# Varying a nanobody against an XRE family regulator

Our target was an XRE family transcriptional regulator from Bacteroidales, or possibly one domain of it.

Target sequence: MEHIGQVIKQELERQERTVVWLARKLSCDRSNIYRIFQKESIDTNLLVRISVILQYDFFAGFSDSIRLQLHQQK

The site spanned several helices and a connecting loop, mixing charged side chains with aromatic ones. Facing it was a nanobody of 124 residues, which made contact through its CDR2 and CDR3 loops and nearby framework.

Starting nanobody: QVQLQESGGGLVQPGGSLRLSCAASGFTISDYIMSWVRQAPEKGLEWVSTIDIEVGYEYYKDSVKGRFTVSRDNAKNTLYLQMNSLKPEDAAQYYCARLYIDEGFTFLAAIDLRGQGTQVTVSS

The predicted pose of the binder on its target:
């Protein structure tokens, strides 16, 4: 499973948006965004908020991983 | 007075390499987020790479990932862009830029200072 903080960083990078922009959308400091990038897991409510802000479904990767793992474990 | 001066551009064959330099004066580059941007003929300004020195993160446009590396030398107050495996589509005027990210939504919009640029030409 990919590092969710790094997946968020990569998507922000792909959109060419600054960490300050994301911090303002989340009503937090720039340092909080840097901490998010370092986390391998984050609260699902936070991930929903980030997904809506970036217009990118960060849950899709988790869903695909679950389906693959359930298929293999059958 | 604050100033950025790019150098190291030139003519190179496809697959070749160049290393661009950007000397800063009047301010300390380690205090700022710095970017490389470029402009090809008849195109708008395009973001290439950013180095966020506060946390050591590097950002790259997808089309240059794995080929370009941004770096800096704080003692020389200089930003670098190592460009490998150059392609004709990389030909452009390259600028180094200082960001004031408190005001910008995107890497391009956050630029508050850039140099005059250095030309990179890739023969096809």
């Amino acid at each position: 499973m990919e590092h969710i903080g790094q997946v968020i960083k990569q998507e922000l990078e792909r959109q060419e948006r600054t960490v300050v922009w994301l911090a303002r959308k989340l009503s937090c400091d720039r340092s909080n965004i840097y901490r998010i990038f370092q986390k391998e897991s984050i609260d699902t409510n936070l991930l929903v908020r980030i997904s809506v802000i970036l217009q990118y479904d960060f849950f899709a990767g988790f869903s695909d991983s679950i389906r693959l793992q359930l298929h293999q474990q059958k | 007075q604050v100033q950025l001066q790019e150098s190291g551009g030139g003519l190179v064959q496809p697959g070749g390499s160049l290393r661009l330099s950007c000397a800063a004066s009047g301010f300390t580059i380690s205090d700022y987020i710095m970017s490389w941007v470029r402009q090809a003929p008849e195109k708008g300004l395009e973001w290439v790479s950013t180095i966020d020195i506060e946390v050591g993160y590097e950002y790259y446009k997808d089309s240059v990932k794995g080929r370009f590396t941004v770096s800096r030398d704080n003692a020389k107050n200089t930003l670098y862009l190592q460009m490998n495996s150059l392609k004709p589509e990389d030909a452009a005027q390259y600028y180094c830029a200082r960001l004031y990210i408190d005001e910008g939504f995107t890497f391009l919009a956050a630029i508050d200072l850039r140099g005059q640029g250095t030309q990179v030409t890739v023969s096809s």

Every structure and outcome here was predicted by computer, and none was measured. I number residues sequentially along each chain, without an antibody numbering scheme. Mutations were always in the nanobody, and each step was compared with the parent sequence, meaning the best design up to that point.

## 1. Tyr57→Arg

We begin in CDR2, where Tyr57 lay against the target's Lys9, Tyr34 and Phe37. With Tyr57→Arg, predicted engagement with the target faded sharply. No reliable complex emerged, but arginine probably sacrificed ring packing while bringing a positive charge near that lysine.

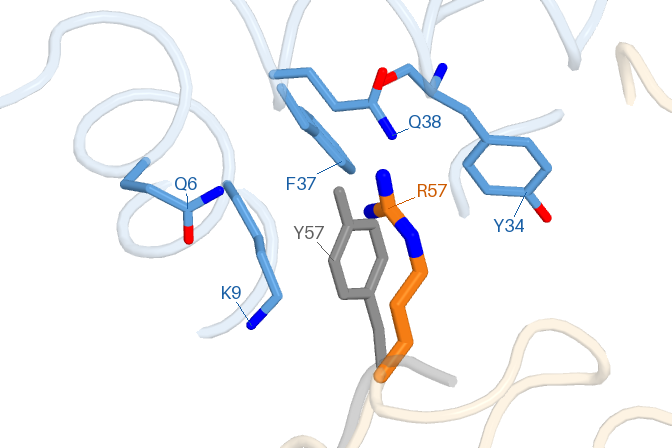
Tyr57→Arg overlaid on the parent's pose, with the old side chain gray, the new one orange, and target residues including Lys9, Tyr34 and Phe37 blue. Here and below, any dashes link polar atoms that lie close in one sampled model; the text goes by what most predictions agree on, which may be fewer bonds.

## 2. Ile33→Tyr, Val55→Phe, Tyr59→Asn, Thr106→Gln

Val55 had rested on the target's Tyr34, and Tyr59 on its Lys9 and Glu13, while Ile33 and Thr106 only grazed the surface. All told, this variant was predicted to bind more weakly. Its placement was uncertain, and no single mutation could be blamed.

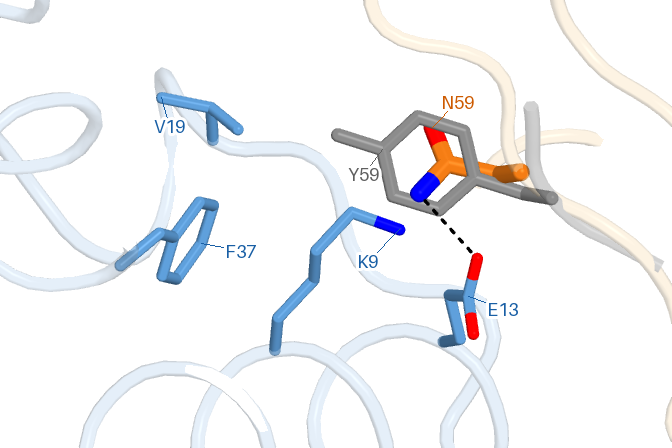
Tyr59→Asn beside target Lys9, Glu13, Val19 and Phe37.

## 3. Glu54→Arg

This step reversed the charge of Glu54, a CDR2 residue that formed a salt bridge with the target's Arg30. I'd call Glu54→Arg a loser for predicted binding. The geometry stayed unresolved, though repulsion between the two arginines was a plausible cause.

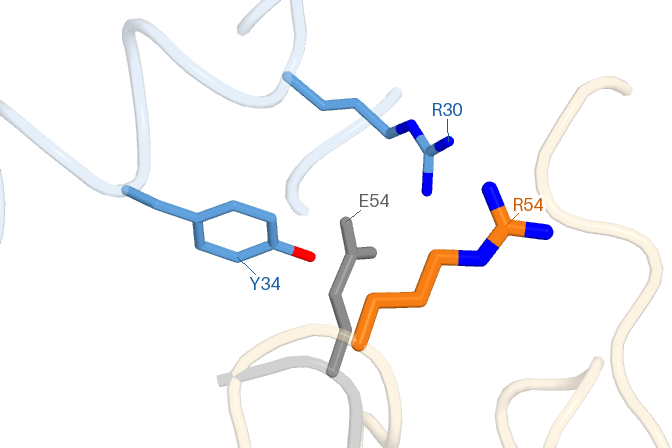
Glu54→Arg beside target Arg30 and Tyr34.

## 4. Glu54→Leu

Next, the same partner of target Arg30 became a hydrophobic leucine. Benchmarked against the parent sequence, the variant ranked far lower for predicted binding. It could not be placed reliably; presumably leucine gave up the salt bridge and offered nothing suitable in exchange.

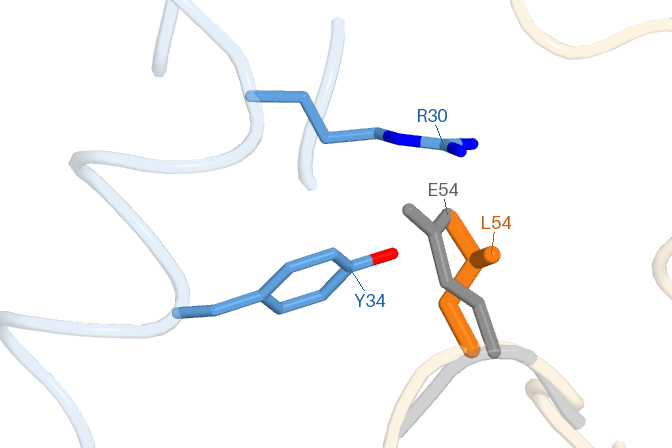
Glu54→Leu near target Arg30 and Tyr34.

## 5. Glu54→Tyr

Tyrosine also removed the charge facing target Arg30, substituting a ring with a hydroxyl. This variant's computed affinity was higher, and it became the parent sequence. Tyr54 settled against the target's Tyr34, while the nanobody's Val55 lost its contact there. Packing between the aromatic rings may have more than repaid the lost salt bridge.

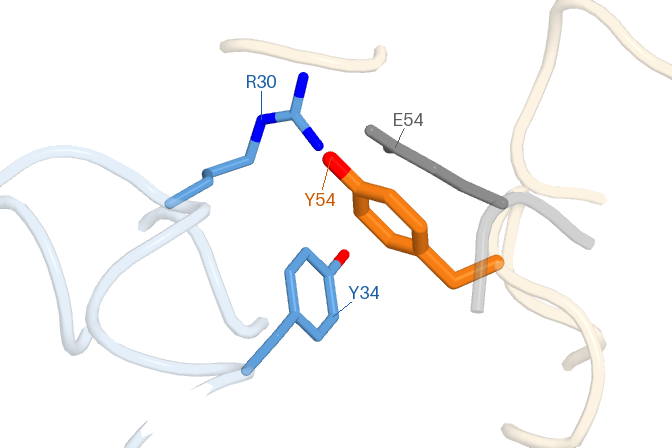
Glu54→Tyr with target Arg30 and Tyr34.

## 6. Phe107→Asn

Over in CDR3, Phe107 leaned on the target's Glu16 and Thr18, and its backbone hydrogen-bonded to that of Glu16. Once Phe107→Asn was made, the nanobody was expected to bind far worse. There was no trustworthy structure, but a small polar side chain probably could not cover the target's loop as the ring had.

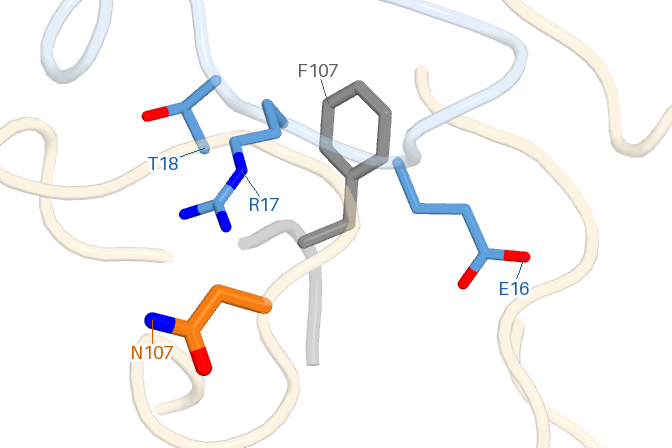
Phe107→Asn overlaid on the parent's pose, beside target Glu16, Arg17 and Thr18.

## 7. Tyr57→Lys

In this parent, Tyr57 contacted the target's Lys9, Tyr34 and Phe37, with hydrogen bonds to its Gln38 and the backbone of its Tyr34. Modelled engagement fell steeply with Tyr57→Lys. No clear binding mode remained, suggesting again that a flexible cation was a poor substitute for a ring here.

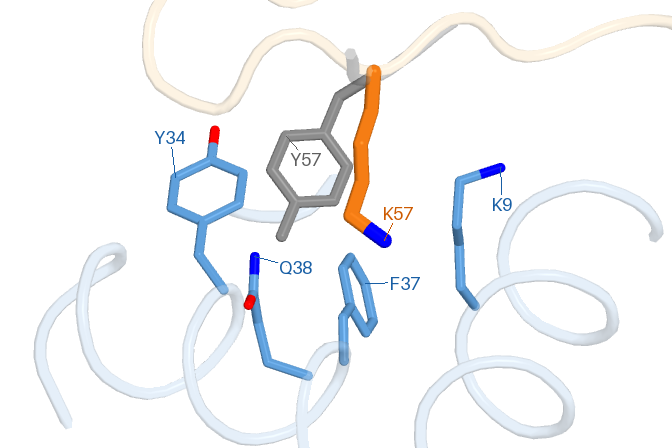
Tyr57→Lys overlaid on the parent's pose, among target Lys9, Tyr34, Phe37 and Gln38.

## 8. Tyr54→Ile

Isoleucine replaced the ring at position 54 that rested on target Tyr34. Overall, the variant was predicted to bind much more weakly. Its contacts were uncertain, but together with leucine it suggested that hydrophobicity alone did not satisfy this position.

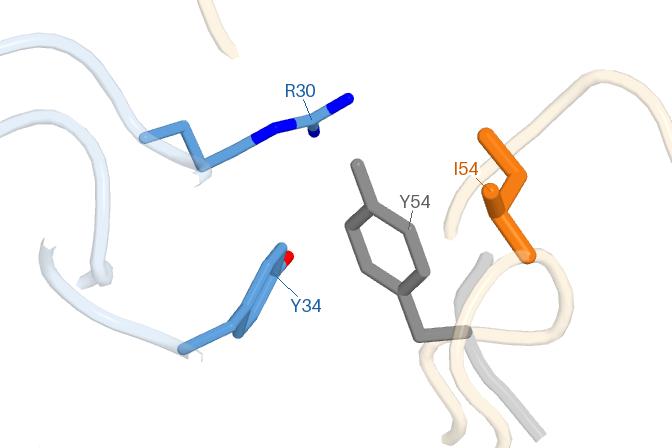
Tyr54→Ile beside target Arg30 and Tyr34.

## 9. Asp52→Ser, Tyr54→Thr, Ile101→Phe, Thr106→Lys

Asp52 and Tyr54 both touched target Tyr34, the aspartate also through a hydrogen bond, while Ile101 and Thr106 made only marginal contact. I'd call this set a heavy loser in the predictions. It gave no dependable complex. Shortening both partners of that tyrosine may have hurt, although the mutations were not separated.

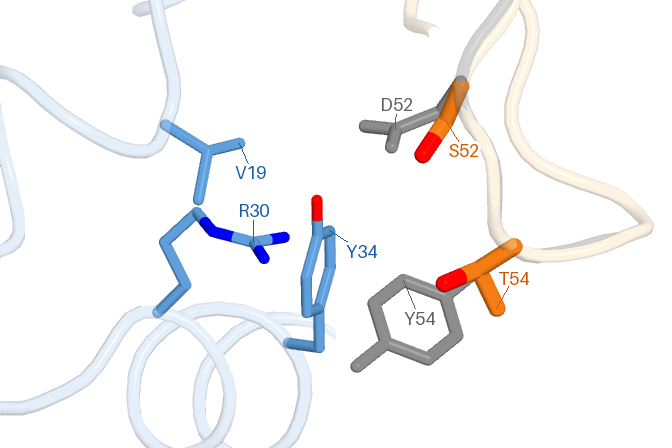
Tyr54→Thr and Asp52→Ser overlaid on the parent's pose, near target Val19, Arg30 and Tyr34.

## 10. Tyr57→Ile, Tyr59→Trp, Phe105→Met, Phe107→His

Here the mutations all fell on aromatic residues. Tyr57 and Tyr59 shared the target's Lys9, Phe105 met its Trp21, and Phe107 covered its loop. Against the parent sequence, the variant ranked far lower for computed binding. Its position was unresolved, perhaps because packing changed in both CDRs at once.

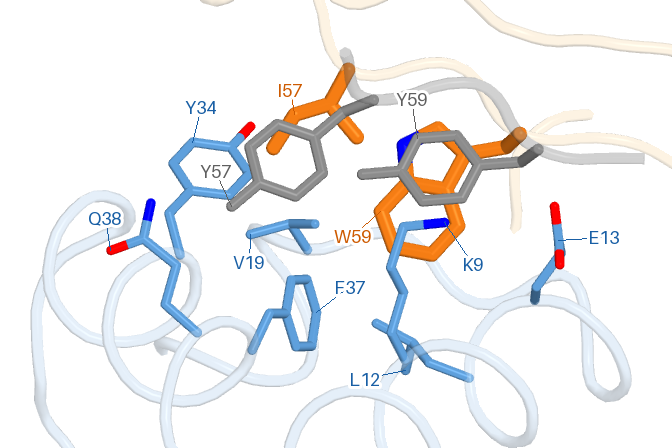
Tyr59→Trp and Tyr57→Ile among target residues including Lys9, Glu13, Tyr34 and Phe37.

## 11. Ile53→Pro, Glu58→Ala, Thr106→Ser, Phe107→Tyr

Ile53 and Thr106 scarcely reached the target, whereas Glu58 hydrogen-bonded through its backbone to target Lys9, and Phe107 lay on target Glu16 and Thr18. Predicted affinity for this variant was far lower. Proline might have distorted CDR2, or the added hydroxyl might have fitted poorly, but without a credible structure both remained guesses.

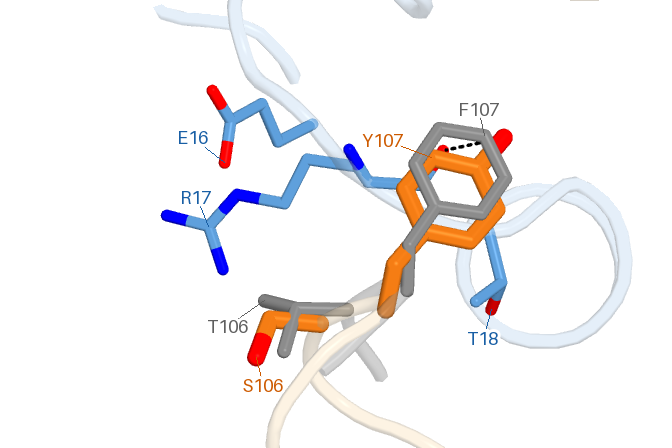
Phe107→Tyr and Thr106→Ser beside target Glu16, Arg17 and Thr18.

## 12. Asp52→Tyr, Tyr54→Arg, Gly104→Ala, Phe105→Ile

Asp52 and Tyr54 contacted target Tyr34. Gly104 and Phe105 made backbone hydrogen bonds to target Thr18, with Phe105 also touching target Trp21. With these mutations, binding was expected to be far worse. No convincing arrangement emerged, and disruption of either patch could have been responsible.

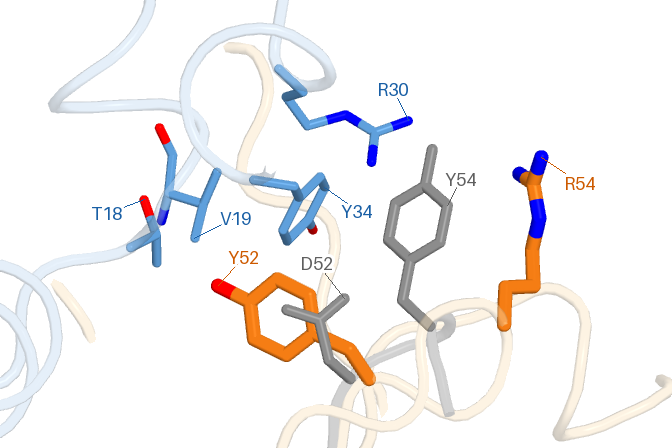
Asp52→Tyr and Tyr54→Arg overlaid on the parent's pose, near target Thr18, Val19, Arg30 and Tyr34.

## 13. Thr106→Tyr

Now Thr106, which brushed the target's Glu16, Arg17 and Thr18, changed on its own. Predicted engagement faded with Thr106→Tyr. The larger ring skimmed the same residues, so the contacts did not explain the decline.

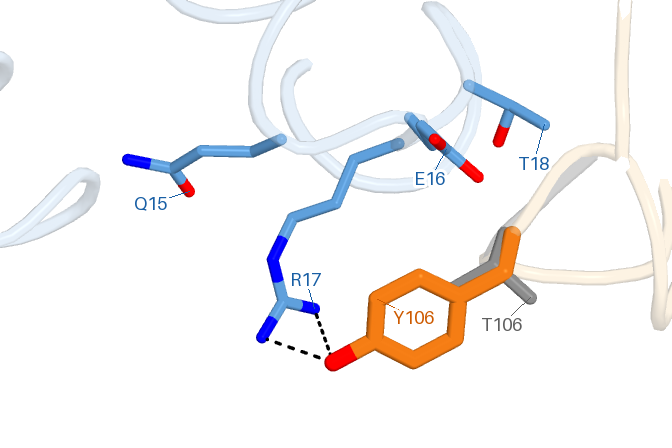
Thr106→Tyr alongside target Gln15, Glu16, Arg17 and Thr18.

## 14. Phe105→Glu

Next door, glutamate replaced Phe105, whose ring lay on target Trp21 and whose backbone paired with that of target Thr18. All told, the variant was predicted to bind much more strongly, and it became the parent sequence.

Glu105 kept both interactions, and also lay against the target's Arg17 and formed a salt bridge with it. Elsewhere, the nanobody's Ile101 gained a backbone hydrogen bond to target Arg30. The likely advantage was that glutamate's methylene groups preserved packing while its carboxylate paired with a nearby positive charge.

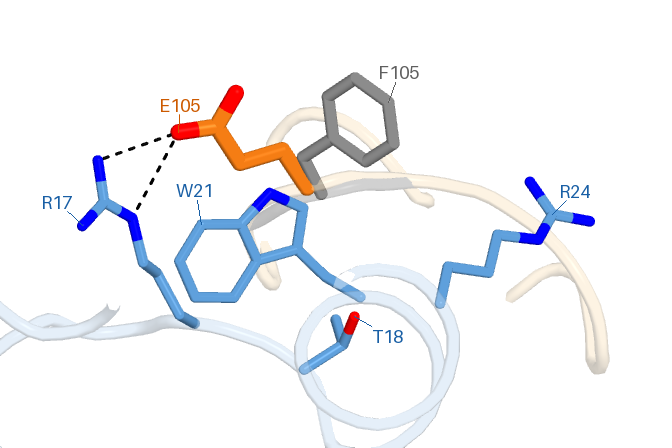
Phe105→Glu with target Arg17, Thr18, Trp21 and Arg24.

## 15. Glu105→Tyr

This step put a ring back in place of the glutamate bridging to target Arg17. I'd call Glu105→Tyr a major loser for modelled binding. Tyr105 retained the contacts with target Thr18 and Trp21, but the salt bridge disappeared, as did the bond from nanobody Ile101 to target Arg30. New contacts from the nanobody's Tyr57 and Ile101 did not compensate, supporting the idea that negative charge mattered at position 105.

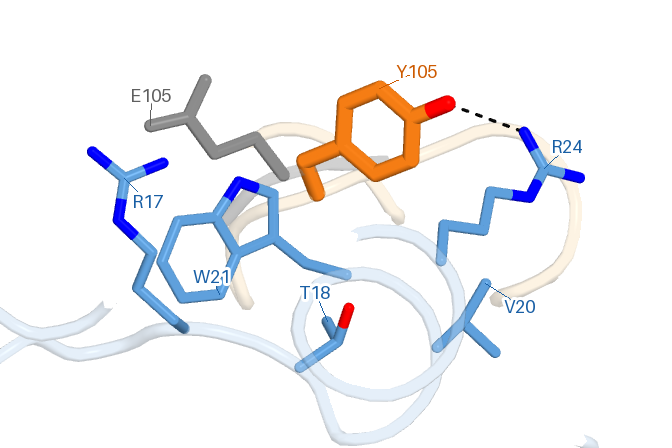
Glu105→Tyr near target residues including Arg17, Thr18 and Trp21.

## 16. Ile33→Thr

In CDR1, Ile33 only just reached target Arg30. Compared with the parent sequence, Ile33→Thr ranked lower for predicted binding. The smaller, more polar threonine made the same glancing contact, leaving no evident structural reason.

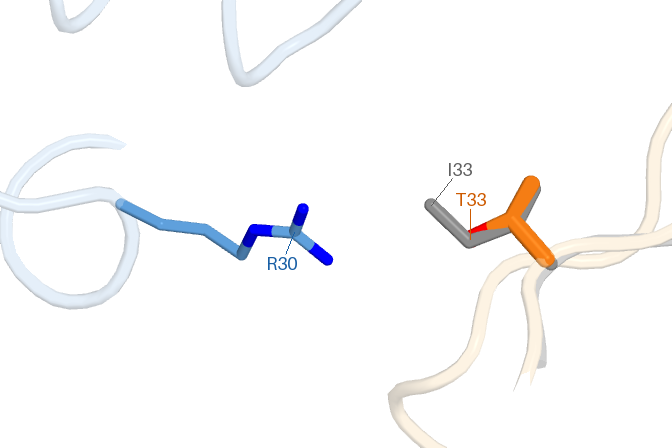
Ile33→Thr beside target Arg30.

## 17. Tyr54→Trp, Tyr57→Phe, Glu58→Tyr, Gly104→His

Both tyrosines rested on target Tyr34, while the backbones of Glu58 and Gly104 bonded to target Lys9 and Thr18, respectively. This variant's computed affinity was far lower. Yet those contacts survived, Phe57 also lay against target Gln38, and the nanobody's Glu103 gained a salt bridge with target Arg24. The bond from nanobody Ile101 to target Arg30 was lost, but the contacts did not readily explain so large a drop.

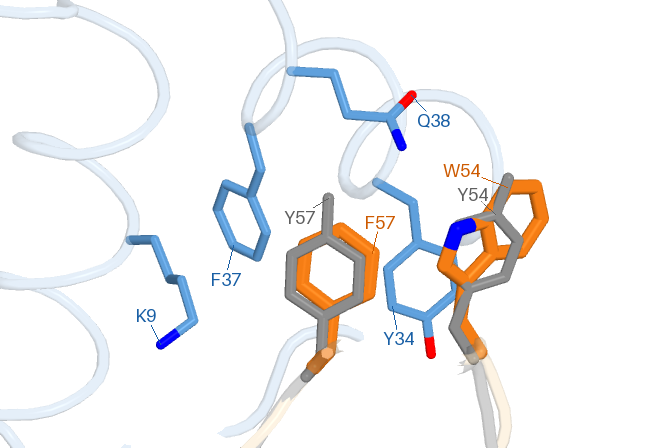
Tyr57→Phe and Tyr54→Trp among target Lys9, Tyr34, Phe37 and Gln38.

## 18. Ile33→Thr, Tyr54→Glu, Tyr57→Phe, Glu103→Gly

Tyr54 sat on target Tyr34, and Tyr57 on target Lys9, Tyr34 and Phe37. Ile33 grazed the target's Arg30, and Glu103 its Val20 and Arg24. With all four mutations made, the nanobody was expected to bind better, and it became the parent sequence.

Glu54 lay against target Tyr34, Phe57 kept the old ring's partners and added target Gln38, and Thr33 and Gly103 remained peripheral. No one mutation could take the credit. Notice that Ile33→Thr had lost alone, and tyrosine had earlier beaten glutamate at position 54, so either context mattered or the other mutations outweighed those costs.

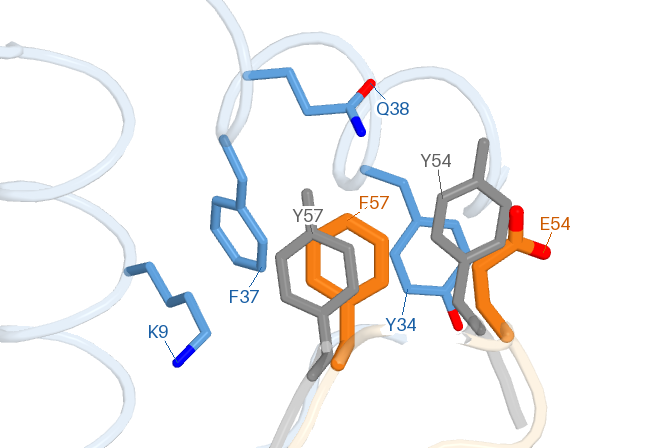
Tyr57→Phe and Tyr54→Glu among target Lys9, Tyr34, Phe37 and Gln38.

## 19. Glu58→Asp

This mutation shortened Glu58, whose backbone hydrogen-bonded to target Lys9, while preserving its charge. Predicted engagement remained about steady, and the parent sequence was kept. Asp58 made the same bond, which probably depended little on side-chain length.

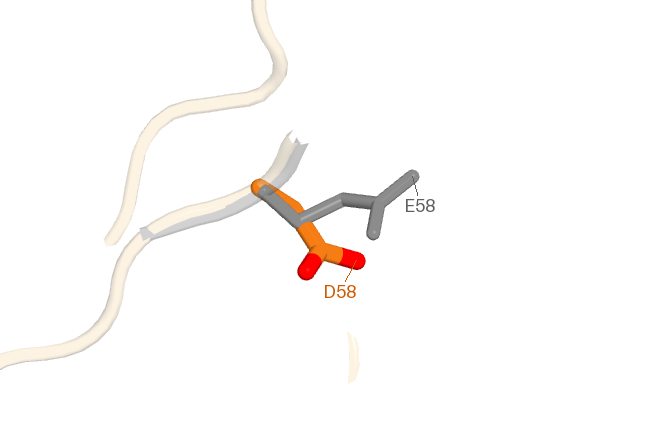
Glu58→Asp, with no target residue close enough to be drawn.

## The best design and what the target favored

The best design came from step 18 and ranked far above the start for predicted binding. It carried Ile33→Thr, Tyr57→Phe, Glu103→Gly and Phe105→Glu, with position 54 back at its original glutamate.

Final nanobody: QVQLQESGGGLVQPGGSLRLSCAASGFTISDYTMSWVRQAPEKGLEWVSTIDIEVGFEYYKDSVKGRFTVSRDNAKNTLYLQMNSLKPEDAAQYYCARLYIDGGETFLAAIDLRGQGTQVTVSS

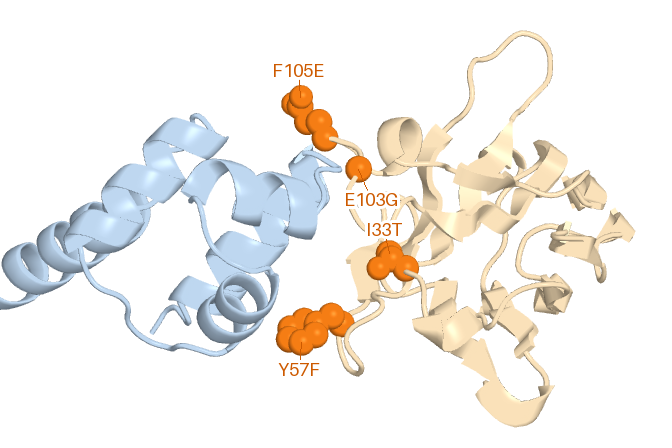
The whole final complex, with the target pale blue, the nanobody pale orange, and side chains differing from the start as orange spheres.

So what did this target want? In CDR3, the predictions favored glutamate at position 105, facing the target's Arg17 and Trp21, and phenylalanine at 107 over the target's loop. Backbone hydrogen bonds from nanobody positions 101, 102, 104, 105 and 107 supported that patch.

In CDR2, they favored tyrosine or phenylalanine at 57, against the target's Lys9, Tyr34 and Phe37, and tyrosine or glutamate at 54. Every parent also kept Asp52 bonded to target Tyr34 and retained Tyr59, although neither was changed alone. The framework's Lys61 and Lys65, never varied, formed salt bridges with target Glu16 and Glu13, respectively.

The predictions argued against positive charges at 54 or 57, leucine or isoleucine at 54, a ring in place of the acid at 105, tyrosine at 106 and asparagine at 107. They favored a binder that kept its rings at 57 and 107 and offered the target's Arg17 a negative partner.